The target is a YceI family protein.

Target sequence: MKSKSGWLTTLLLIAATSLVLAQQNVGGGQAKKWIISKNSSLSVNGTTNVNKFSCAVPNYDQVDTLTLSKSKTDNGIILSGSVTLSINAFDCHNSGMTSQLRKTLNEKQFPVLRIKFLSLNKMPVLNAKAEAITGLVEIKIAGVSKRFEVNYQITQTDQKNIRLLGSRYVNFSDFNLVPPSKLGGMIKARDQLSVDFQLNMTVMN

Starting binder sequence: NHPFKGVFEELDALSEFHKDNEELRQVIKEFKEFLKVMEAELNAAGSGEEKEKVREKYNERKLEYLKQMPDYVPYTPEDLAQ

Structure prediction before any mutation:
Amino acid sequence: MKSKSGWLTTLLLIAATSLVLAQQNVGGGQAKKWIISKNSSLSVNGTTNVNKFSCAVPNYDQVDTLTLSKSKTDNGIILSGSVTLSINAFDCHNSGMTSQLRKTLNEKQFPVLRIKFLSLNKMPVLNAKAEAITGLVEIKIAGVSKRFEVNYQITQTDQKNIRLLGSRYVNFSDFNLVPPSKLGGMIKARDQLSVDFQLNMTVMN
Amino acid sequence: NHPFKGVFEELDALSEFHKDNEELRQVIKEFKEFLKVMEAELNAAGSGEEKEKVREKYNERKLEYLKQMPDYVPYTPEDLAQ
């Protein structure tokens, strides 16, 4: 019976070590999860031959997360998750422009825009100083999916709060869309657009 | 042929939609008169090169009117025909 006590103590230490390793393997080890807050927003900004326009989704009404992790196979940095925006949630601050955006984006057949996050070029440091970083996304508009490199500014403003600013130039023609026009083509939107978004997120883990 | 095909109808619809905005209705009236002058000169021009000179002559004034047009376009003649 005296030798059993030493053997049982050694077993408990091994079992505790195994539980720690098993927890590290669950969810891709050291994955960080961020919940997207309602005050997140996206805008699409462009120009015509005579003026500028801006259309925005001012709030995010879904419960979605982004997951930051390290790939086990190549040590690449994975940022994963999706944001989905209803086309009818865009507001151009003008009912005619808003209606024209919906028609241009073919809302009746394709009622949503989706941004799928894929990767970052490096592991973010996550502190109060904004950090410039790039990453890969897949944007789907009007049934067409294309991948883009996005420029991010990422900040951890306190222990619970992360802000991700993203921006990218795209073209209507990237998605097989035609820029809108009016007055017989006298006013025509240029092909280039700026997609700008702000994800305000809270740390889950 | 008709370089401003459908444009006058679109401007008329815009003026009717904004019938309570006398200032805008006056700008639309002036723009239509301007376009009639430009159309007459385009139709009188004999070559594509001469037509391009007419477009360049009037481009700045055309842009000044276009900047005054509201961004709202409630209907097109095509939309009303459906």
């Amino acid at each position: 019976m005296k030798s059993k006590s030493g053997w049982l103590t050694t077993l408990l230490l091994i079992a505790a070590t195994s539980l720690v390793l098993a927890q590290q393997n669950v969810g891709g080890g050291q994955a960080k999860k961020w919940i997207i807050s309602k005050n997140s927003s996206l805008s699409v900004n462009g120009t015509t031959n005579v003026n500028k326009f801006s259309c925005a989704v001012p709030n995010y009404d879904q419960v979605d997360t982004l997951t930051l992790s390290k790939s086990k196979t190549d040590n690449g940095i994975i940022l994963s998750g999706s944001v989905t925006l209803s086309i009818n949630a865009f507001d151009c601050h003008n009912s005619g422009m808003t209606s024209q955006l919906r028609k241009t984006l073919n809302e009746k057949q394709f009622p949503v825009l989706r941004i799928k996050f894929l990767s970052l070029n490096k592991m973010p440091v996550l502190n109060a100083k904004a950090e410039a970083i790039t990453g890969l996304v897949e944007i789907k508009i009007a049934g067409v999916s294309k991948r883009f490199e996005v420029n991010y500014q990422i900040t951890q403003t306190d222990q619970k709060n992360i802000r991700l600013l993203g921006s990218r130039y795209v073209n209507f023609s990237d998605f097989n869309l035609v820029p809108p026009s009016k007055l017989g083509g006298m006013i025509k939107a240029r092909d280039q657009l700026s997609v700008d978004f702000q994800l305000n997120m809270t740390v889950m883990n | 042929n008709h370089p401003f095909k459908g444009v006058f109808e679109e401007l008329d619809a815009l003026s009717e939609f904004h019938k309570d905005n006398e200032e805008l209705r006056q700008v639309i009236k002036e723009f239509k008169e301007f376009l009639k002058v430009m159309e007459a000169e385009l139709n009188a021009a004999g070559s594509g090169e001469e037509k391009e000179k007419v477009r360049e002559k009037y481009n700045e004034r055309k842009l000044e009117y276009l900047k005054q047009m509201p961004d709202y376009v409630p209907y097109t003649p095509e939309d009303l025909a459906q």

All structures and binding effects described here come from computation rather than experiment.

## Mutant 1

How does p.Val7Tyr/p.Glu10Lys affect the binder's recognition of the target?

Prediction: Recognition suffers greatly, and the starting design remains the baseline.

In the binder's first helix, Val7 rests against target Leu183 and Met186, while Glu10 touches Leu183 and hydrogen-bonds to its backbone. The mutant cannot be placed reliably on the target. Tyrosine may be too bulky, and lysine cannot accept a hydrogen bond as glutamate can, but their effects are not separated.

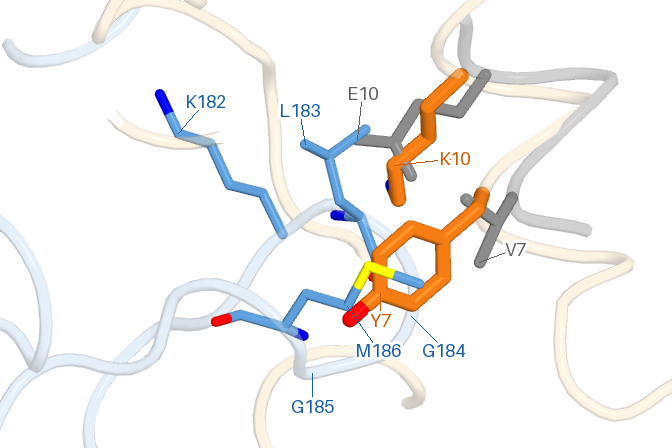
The p.Val7Tyr/p.Glu10Lys mutant is overlaid on the baseline pose, with old side chains gray, new ones orange and target residues Lys182 to Met186 blue. The close-ups each come from a single predicted structure, whose polar contacts are dashed; the text goes by what most predictions agree on, which may be fewer bonds.

## Mutant 2

Is p.Val7His/p.Glu10Met expected to enhance or reduce affinity?

Prediction: It is expected to reduce affinity sharply, so the baseline stands.

Again, no dependable binding arrangement emerges. Histidine brings a polar ring to where valine meets target Leu183 and Met186, and methionine gives up glutamate's hydrogen-bonding carboxylate. Either change could be responsible.

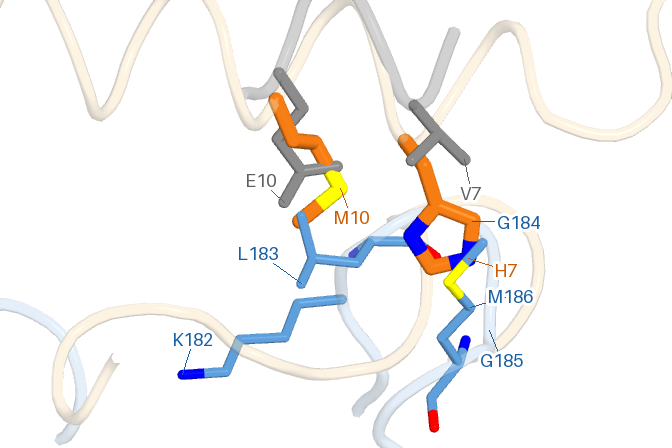
The p.Val7His/p.Glu10Met mutant is overlaid on the baseline pose beside target Lys182 to Met186.

## Mutant 3

True or false: p.Leu35Thr strengthens binding to the target?

Prediction: False; modelled binding gets much weaker, and leucine stays.

Leu35, in the binder's second helix, lies against target Met186. With threonine, the binder's position becomes uncertain. This shorter, more polar residue probably covers the methionine poorly and may also destabilise the helix.

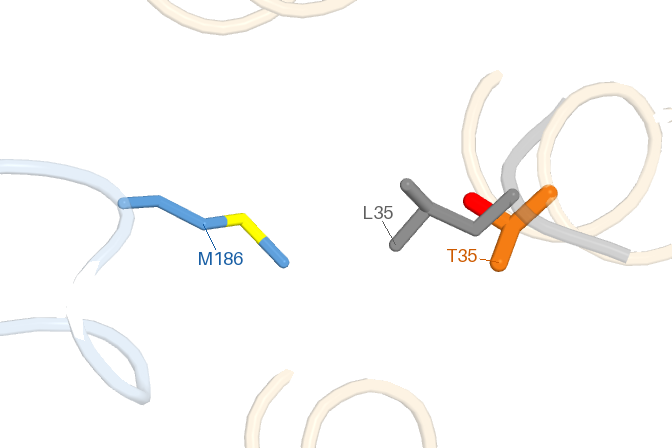
The p.Leu35Thr substitution is shown with target Met186.

## Mutant 4

Is p.Pro70Ala an upgrade?

Prediction: Yes, an upgrade, and it becomes the baseline.

Pro70, in the binder's third helix, makes no lasting target contact, whereas alanine sits against target Asn51. Binder Phe31 also gains contact with target Met186, and the backbone of binder Asp71 hydrogen-bonds to target Asn94. The salt bridge from binder Asp79 to target Lys103 is lost. Proline disrupts helical hydrogen bonding, so alanine plausibly lets this helix settle more snugly against the target.

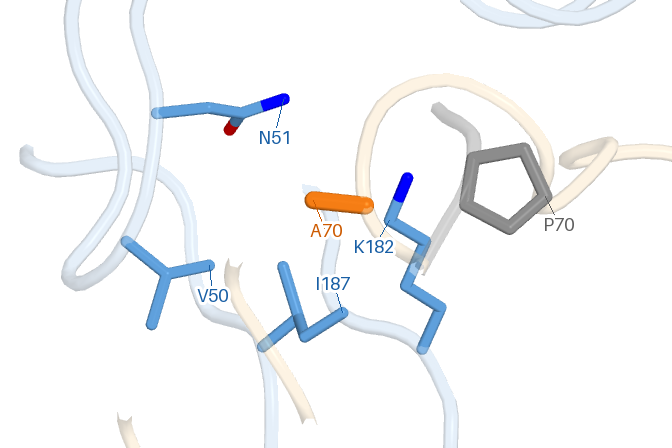
The p.Pro70Ala site is shown with target Val50, Asn51, Lys182 and Ile187, with the old binder overlaid on the new pose.

## Mutant 5

How does p.Arg55Tyr/p.Tyr75Asp fare compared with the baseline?

Prediction: It fares worse, and neither substitution is kept.

Binder position 55, in the third helix, has no stable target contact with either side chain. In the binder's terminal loop, Tyr75 touches target Gln100. Aspartate keeps that contact, hydrogen-bonds to the Gln100 backbone and also reaches target Ser99. These added contacts do not explain the decline.

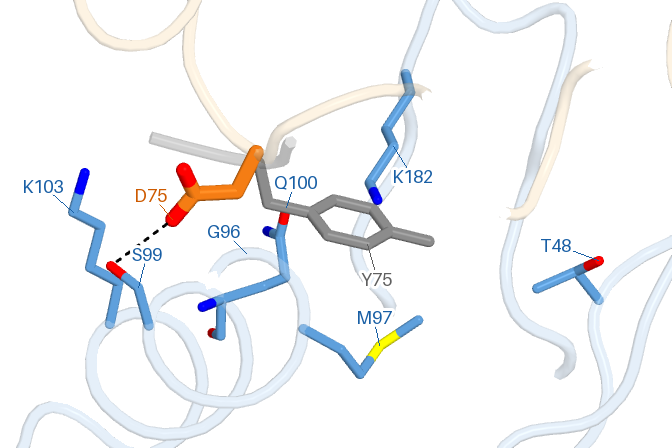
The p.Tyr75Asp substitution is shown among target residues including Ser99, Gln100 and Lys103.

## Mutant 6

Is p.Arg55Tyr/p.Ala70Pro worth pursuing for binding?

Prediction: No, it is expected to bind far worse, so the baseline keeps Arg55 and Ala70.

Binder position 55 still has no regular partner on the target. With proline back, the contact with target Asn51 disappears and the binder shifts. Its Phe31, Lys67 and Asp71 lose their links to target Met186, Val50 and Asn94, respectively, although its Asp79 regains the salt bridge to target Lys103. This largely reverses the contact changes of p.Pro70Ala, which points to proline, though Tyr55 may contribute.

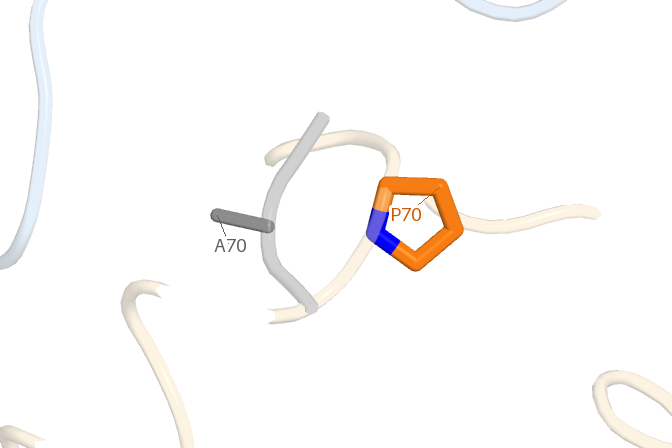
The p.Ala70Pro site is shown with the old binder overlaid on the new pose and no target residue close enough to draw.

## Mutant 7

What does p.Leu66Ile/p.Asp79Ala do to recognition of the target?

Prediction: Recognition suffers badly, and the baseline is unchanged.

At position 66 in the binder's third helix, both leucine and isoleucine touch target Val50, Met186 and Ile187. Binder loop residue Asp79 only grazes target Gly96 and Ser99, and alanine makes no lasting contact. Such small differences do not account for so large a drop, and neither substitution can be singled out.

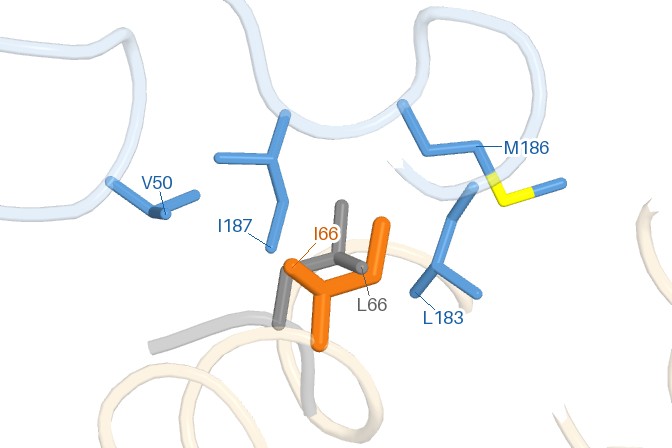
The p.Leu66Ile substitution is shown with target Val50, Leu183, Met186 and Ile187.

## Mutant 8

Is p.Tyr75Asp alone expected to be affinity-enhancing or affinity-reducing?

Prediction: It is expected to be neither, and the baseline retains tyrosine.

Both side chains lie against target Gln100, so the aromatic ring seems dispensable. This also suggests that the decline with p.Arg55Tyr/p.Tyr75Asp involves binder Tyr55, perhaps through an effect on the binder's own fold.

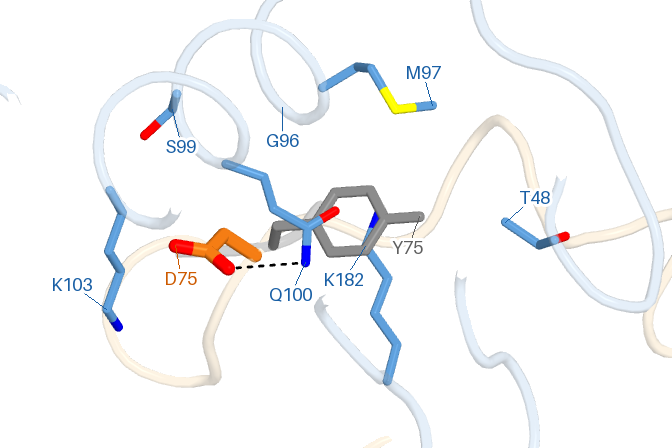
The lone p.Tyr75Asp substitution is shown near target residues including Gly96, Met97 and Gln100.

## Mutant 9

True or false: p.Leu11Asp tightens binding?

Prediction: False; computed binding weakens, and the substitution is dropped.

Leu11, in the binder's first helix, presses against target Leu183. Aspartate loses that contact, and neighbouring Glu10 loses its hydrogen bond to the Leu183 backbone. A short, charged side chain appears to be a poor partner for this nonpolar spot.

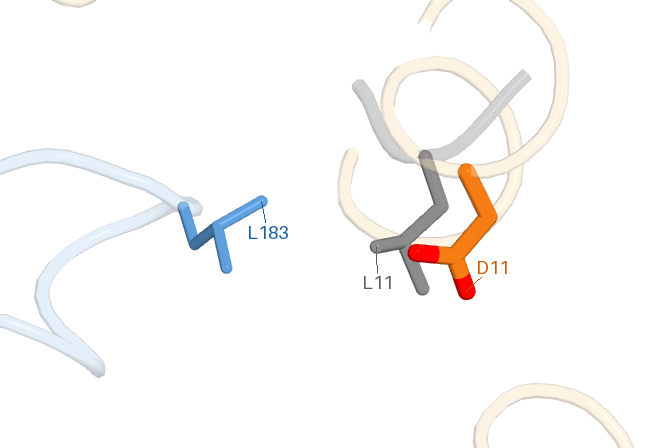
The p.Leu11Asp substitution is shown with target Leu183.

## Mutant 10

Does p.Leu63Tyr/p.Tyr75Asp count as an upgrade?

Prediction: Yes, and both substitutions join Ala70 in the baseline.

In the binder's third helix, Leu63 merely brushes target Asn49 and Val50, while the larger tyrosine packs against Val50. Binder position 75 trades its contact with target Gln100 for hydrogen bonds to Asn94 and the Gly96 backbone. Further along, the backbone of binder Asp79 bonds to target Ser99, and binder Leu80 meets target Ser95 and Gly96. Because p.Tyr75Asp alone changes little, the gain probably depends on Tyr63, either by itself or together with Asp75.

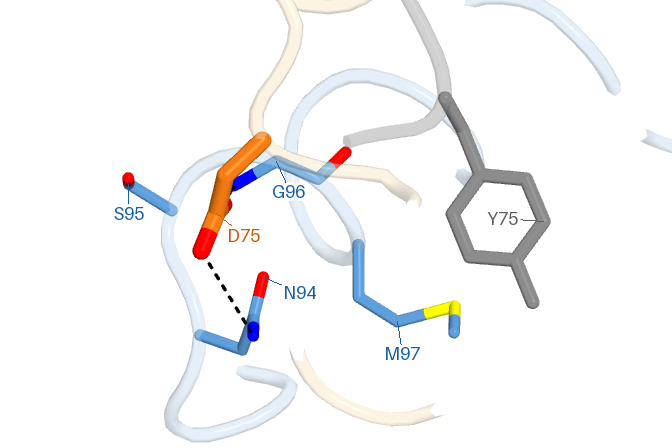
The p.Tyr75Asp site is shown with target Asn94 to Met97, with the old binder overlaid on the new pose.

## Mutant 11

Could you briefly describe how p.Glu10Thr fares relative to the baseline?

Prediction: It fares worse, so glutamate stays.

Threonine still touches target Leu183 but makes no hydrogen bond to its backbone, probably for lack of reach. Binder Pro74 also leaves target Gly96 and Met97, and binder Asp75 loses its bond to Gly96. A new backbone hydrogen bond from binder Val73 to target Lys182 and a contact between Asp75 and target Gln100 apparently do not compensate.

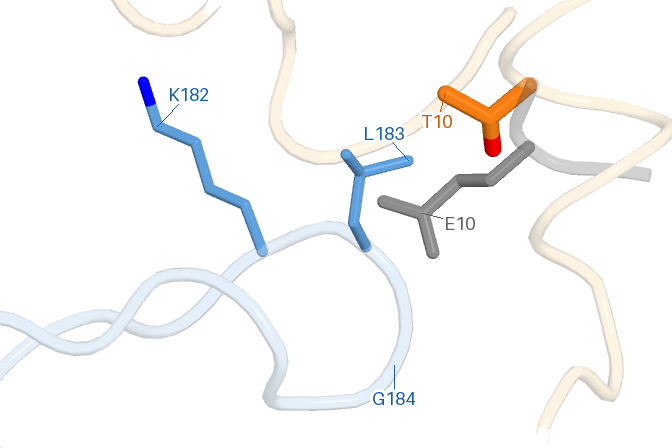
The p.Glu10Thr substitution is shown with target Lys182, Leu183 and Gly184.

## Mutant 12

Is the p.Asp75Phe mutant worth pursuing?

Prediction: No, its modelled binding is worse, and the baseline keeps aspartate.

Phenylalanine touches target Thr48, Gln100, Pro180, Ser181, Lys182 and Ile187, but gives up the hydrogen bonds to Asn94 and Gly96. Binder Asp79 loses both its backbone bond to target Ser99 and a salt bridge to target Lys182, while binder Leu80 leaves target Ser95. The broader packing seems not to repay the loss of the loop's polar anchors.

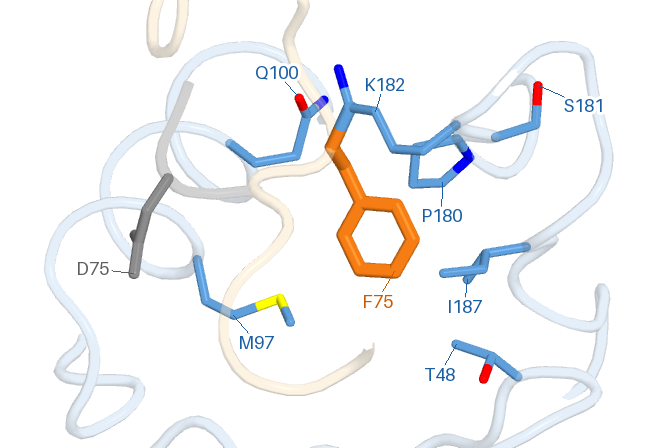
The p.Asp75Phe site is shown with target residues including Thr48, Gln100 and Pro180 to Lys182, with the old binder overlaid on the new pose.

## Mutant 13

Could you help me understand the effect of p.Glu10Asp/p.Asp71Leu on recognition?

Prediction: Recognition suffers severely, and neither substitution is carried forward.

Aspartate at binder position 10 keeps the charge but is one carbon shorter, and it only skims target Leu183 and Gly184, without the hydrogen bond. In the binder's third helix, Leu71 retains the backbone bond to target Asn94 but cannot reproduce aspartate's hydrogen bond to target Asn51. Binder Leu80 also leaves target Ser95 and Gly96. Each substitution removes a hydrogen bond, so both may contribute.

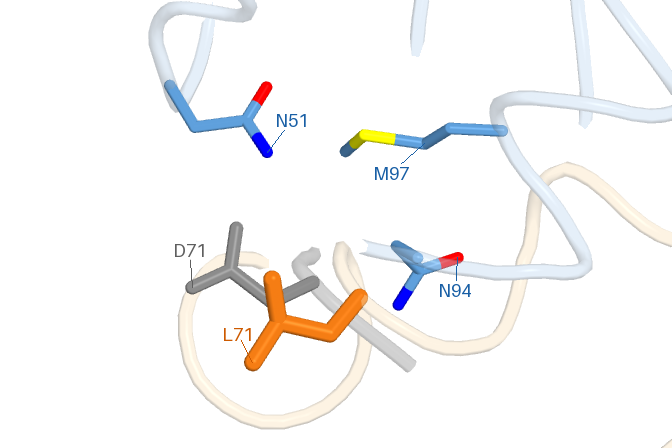
The p.Asp71Leu substitution is shown with target Asn51, Asn94 and Met97.

## Mutant 14

Should p.Asp79Glu be expected to raise or lower affinity?

Prediction: It is expected to lower affinity greatly, leaving the baseline as it is.

Binder Asp79 makes a backbone hydrogen bond to target Ser99 and a salt bridge to target Lys182. Glutamate holds neither, despite having the same charge. Binder Val73 also loses target Ile187, and binder Pro74 loses target Gly96 and Met97, suggesting that the extra length unsettles this whole stretch.

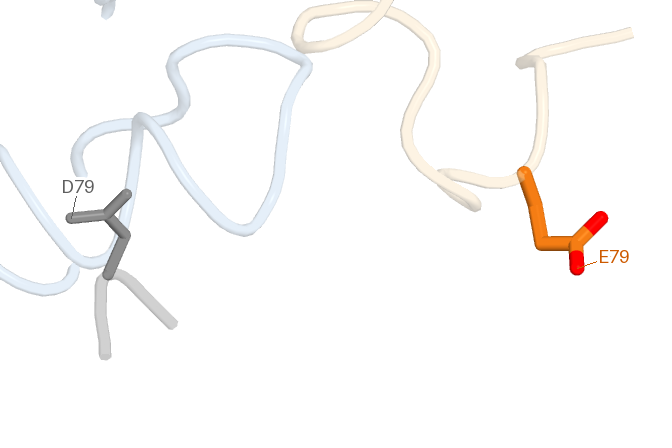
The p.Asp79Glu site is shown with the old binder overlaid on the new pose and no target residue within drawing range.

## Mutant 15

True or false: p.Pro74Trp strengthens binding?

Prediction: True, computed binding improves, and Trp74 enters the baseline.

Just past the binder's third helix, Pro74 touches target Gly96 and Met97. Tryptophan keeps both and extends to target Gln100, Pro180, Ser181, Lys182 and Ile187. Spanning these two target segments apparently outweighs the lost links from binder Leu35, Asp79 and Leu80 to target Met186, Ser99 and Ser95, respectively. The ring covers much the same surface as phenylalanine in p.Asp75Phe, but leaves Asp75 available for hydrogen bonding, which may explain the different outcomes.

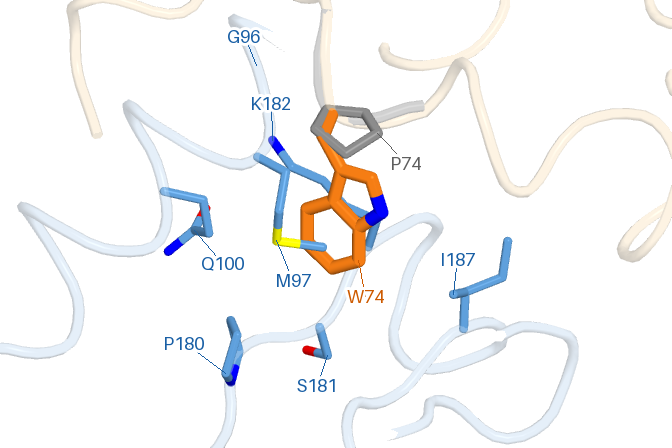
The p.Pro74Trp substitution is shown with target Gly96, Met97, Gln100, Pro180 to Lys182 and Ile187.

## Mutant 16

Is p.Lys36Glu an upgrade?

Prediction: No, more of a sidegrade, and lysine stays.

Neither side chain at position 36, in the binder's second helix, makes a persistent target contact. That is probably why reversing the charge matters so little.

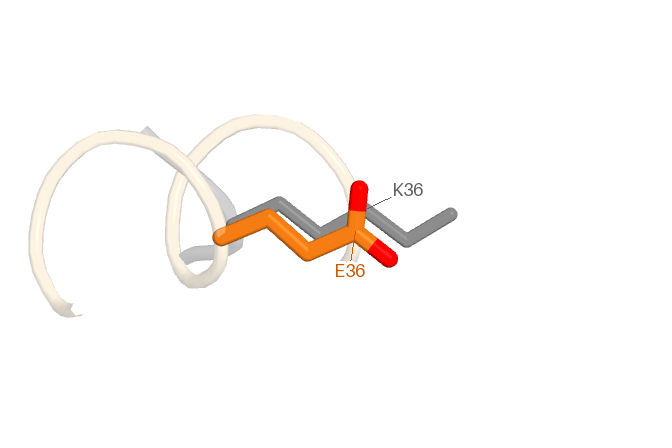
The p.Lys36Glu substitution is shown with no target residue near enough to draw.

## The final design

Which design comes out best overall?

Prediction: The binder carrying p.Leu63Tyr/p.Pro70Ala/p.Pro74Trp/p.Tyr75Asp, which is expected to bind far better than the starting design and has a confidently modelled interface.

Final binder sequence: NHPFKGVFEELDALSEFHKDNEELRQVIKEFKEFLKVMEAELNAAGSGEEKEKVREKYNERKYEYLKQMADYVWDTPEDLAQ

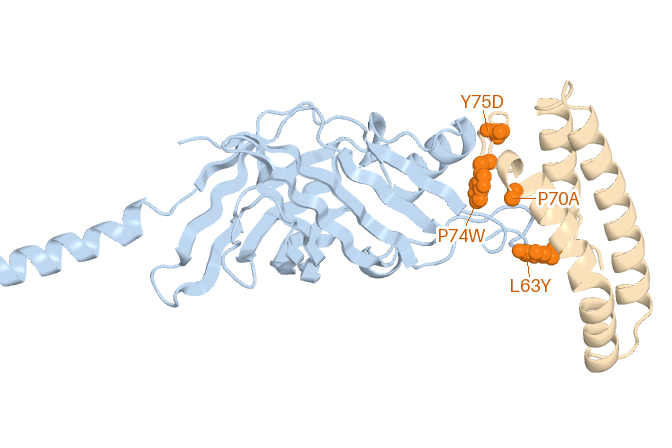
The final complex is shown with the target pale blue, the binder pale orange and the side chains that differ from the start as orange spheres.

What does this target want from a binder?

The predictions favor nonpolar cover for target Leu183, Met186 and Ile187, supplied by binder Phe4, Val7, Leu11, Phe31, Leu66 and Val73. Binder Tyr63 and Lys67 cover target Val50, and a helix-friendly alanine at binder position 70 sits against target Asn51. A large aromatic side chain at binder position 74 bridges the target segments around Met97 and Pro180.

They also favor well-placed carboxylates. Binder Glu10 reaches the backbone of target Leu183 and Gly184, binder Asp71 hydrogen-bonds to target Asn51, and binder Asp75 ends up bonding to target Ser95 and the Gly96 backbone.

The predictions argue against proline at binder position 70, shorter side chains at 10, aspartate at 11, phenylalanine in place of Asp75 and probably tyrosine at 55. Threonine at 35 and glutamate at 79 are costly where tested, although neither position is a main contact in the final interface. Rings at 7, isoleucine at 66, leucine at 71 and alanine at 79 appear only in poorly performing pairs, so they call for caution, but their individual effects remain unknown.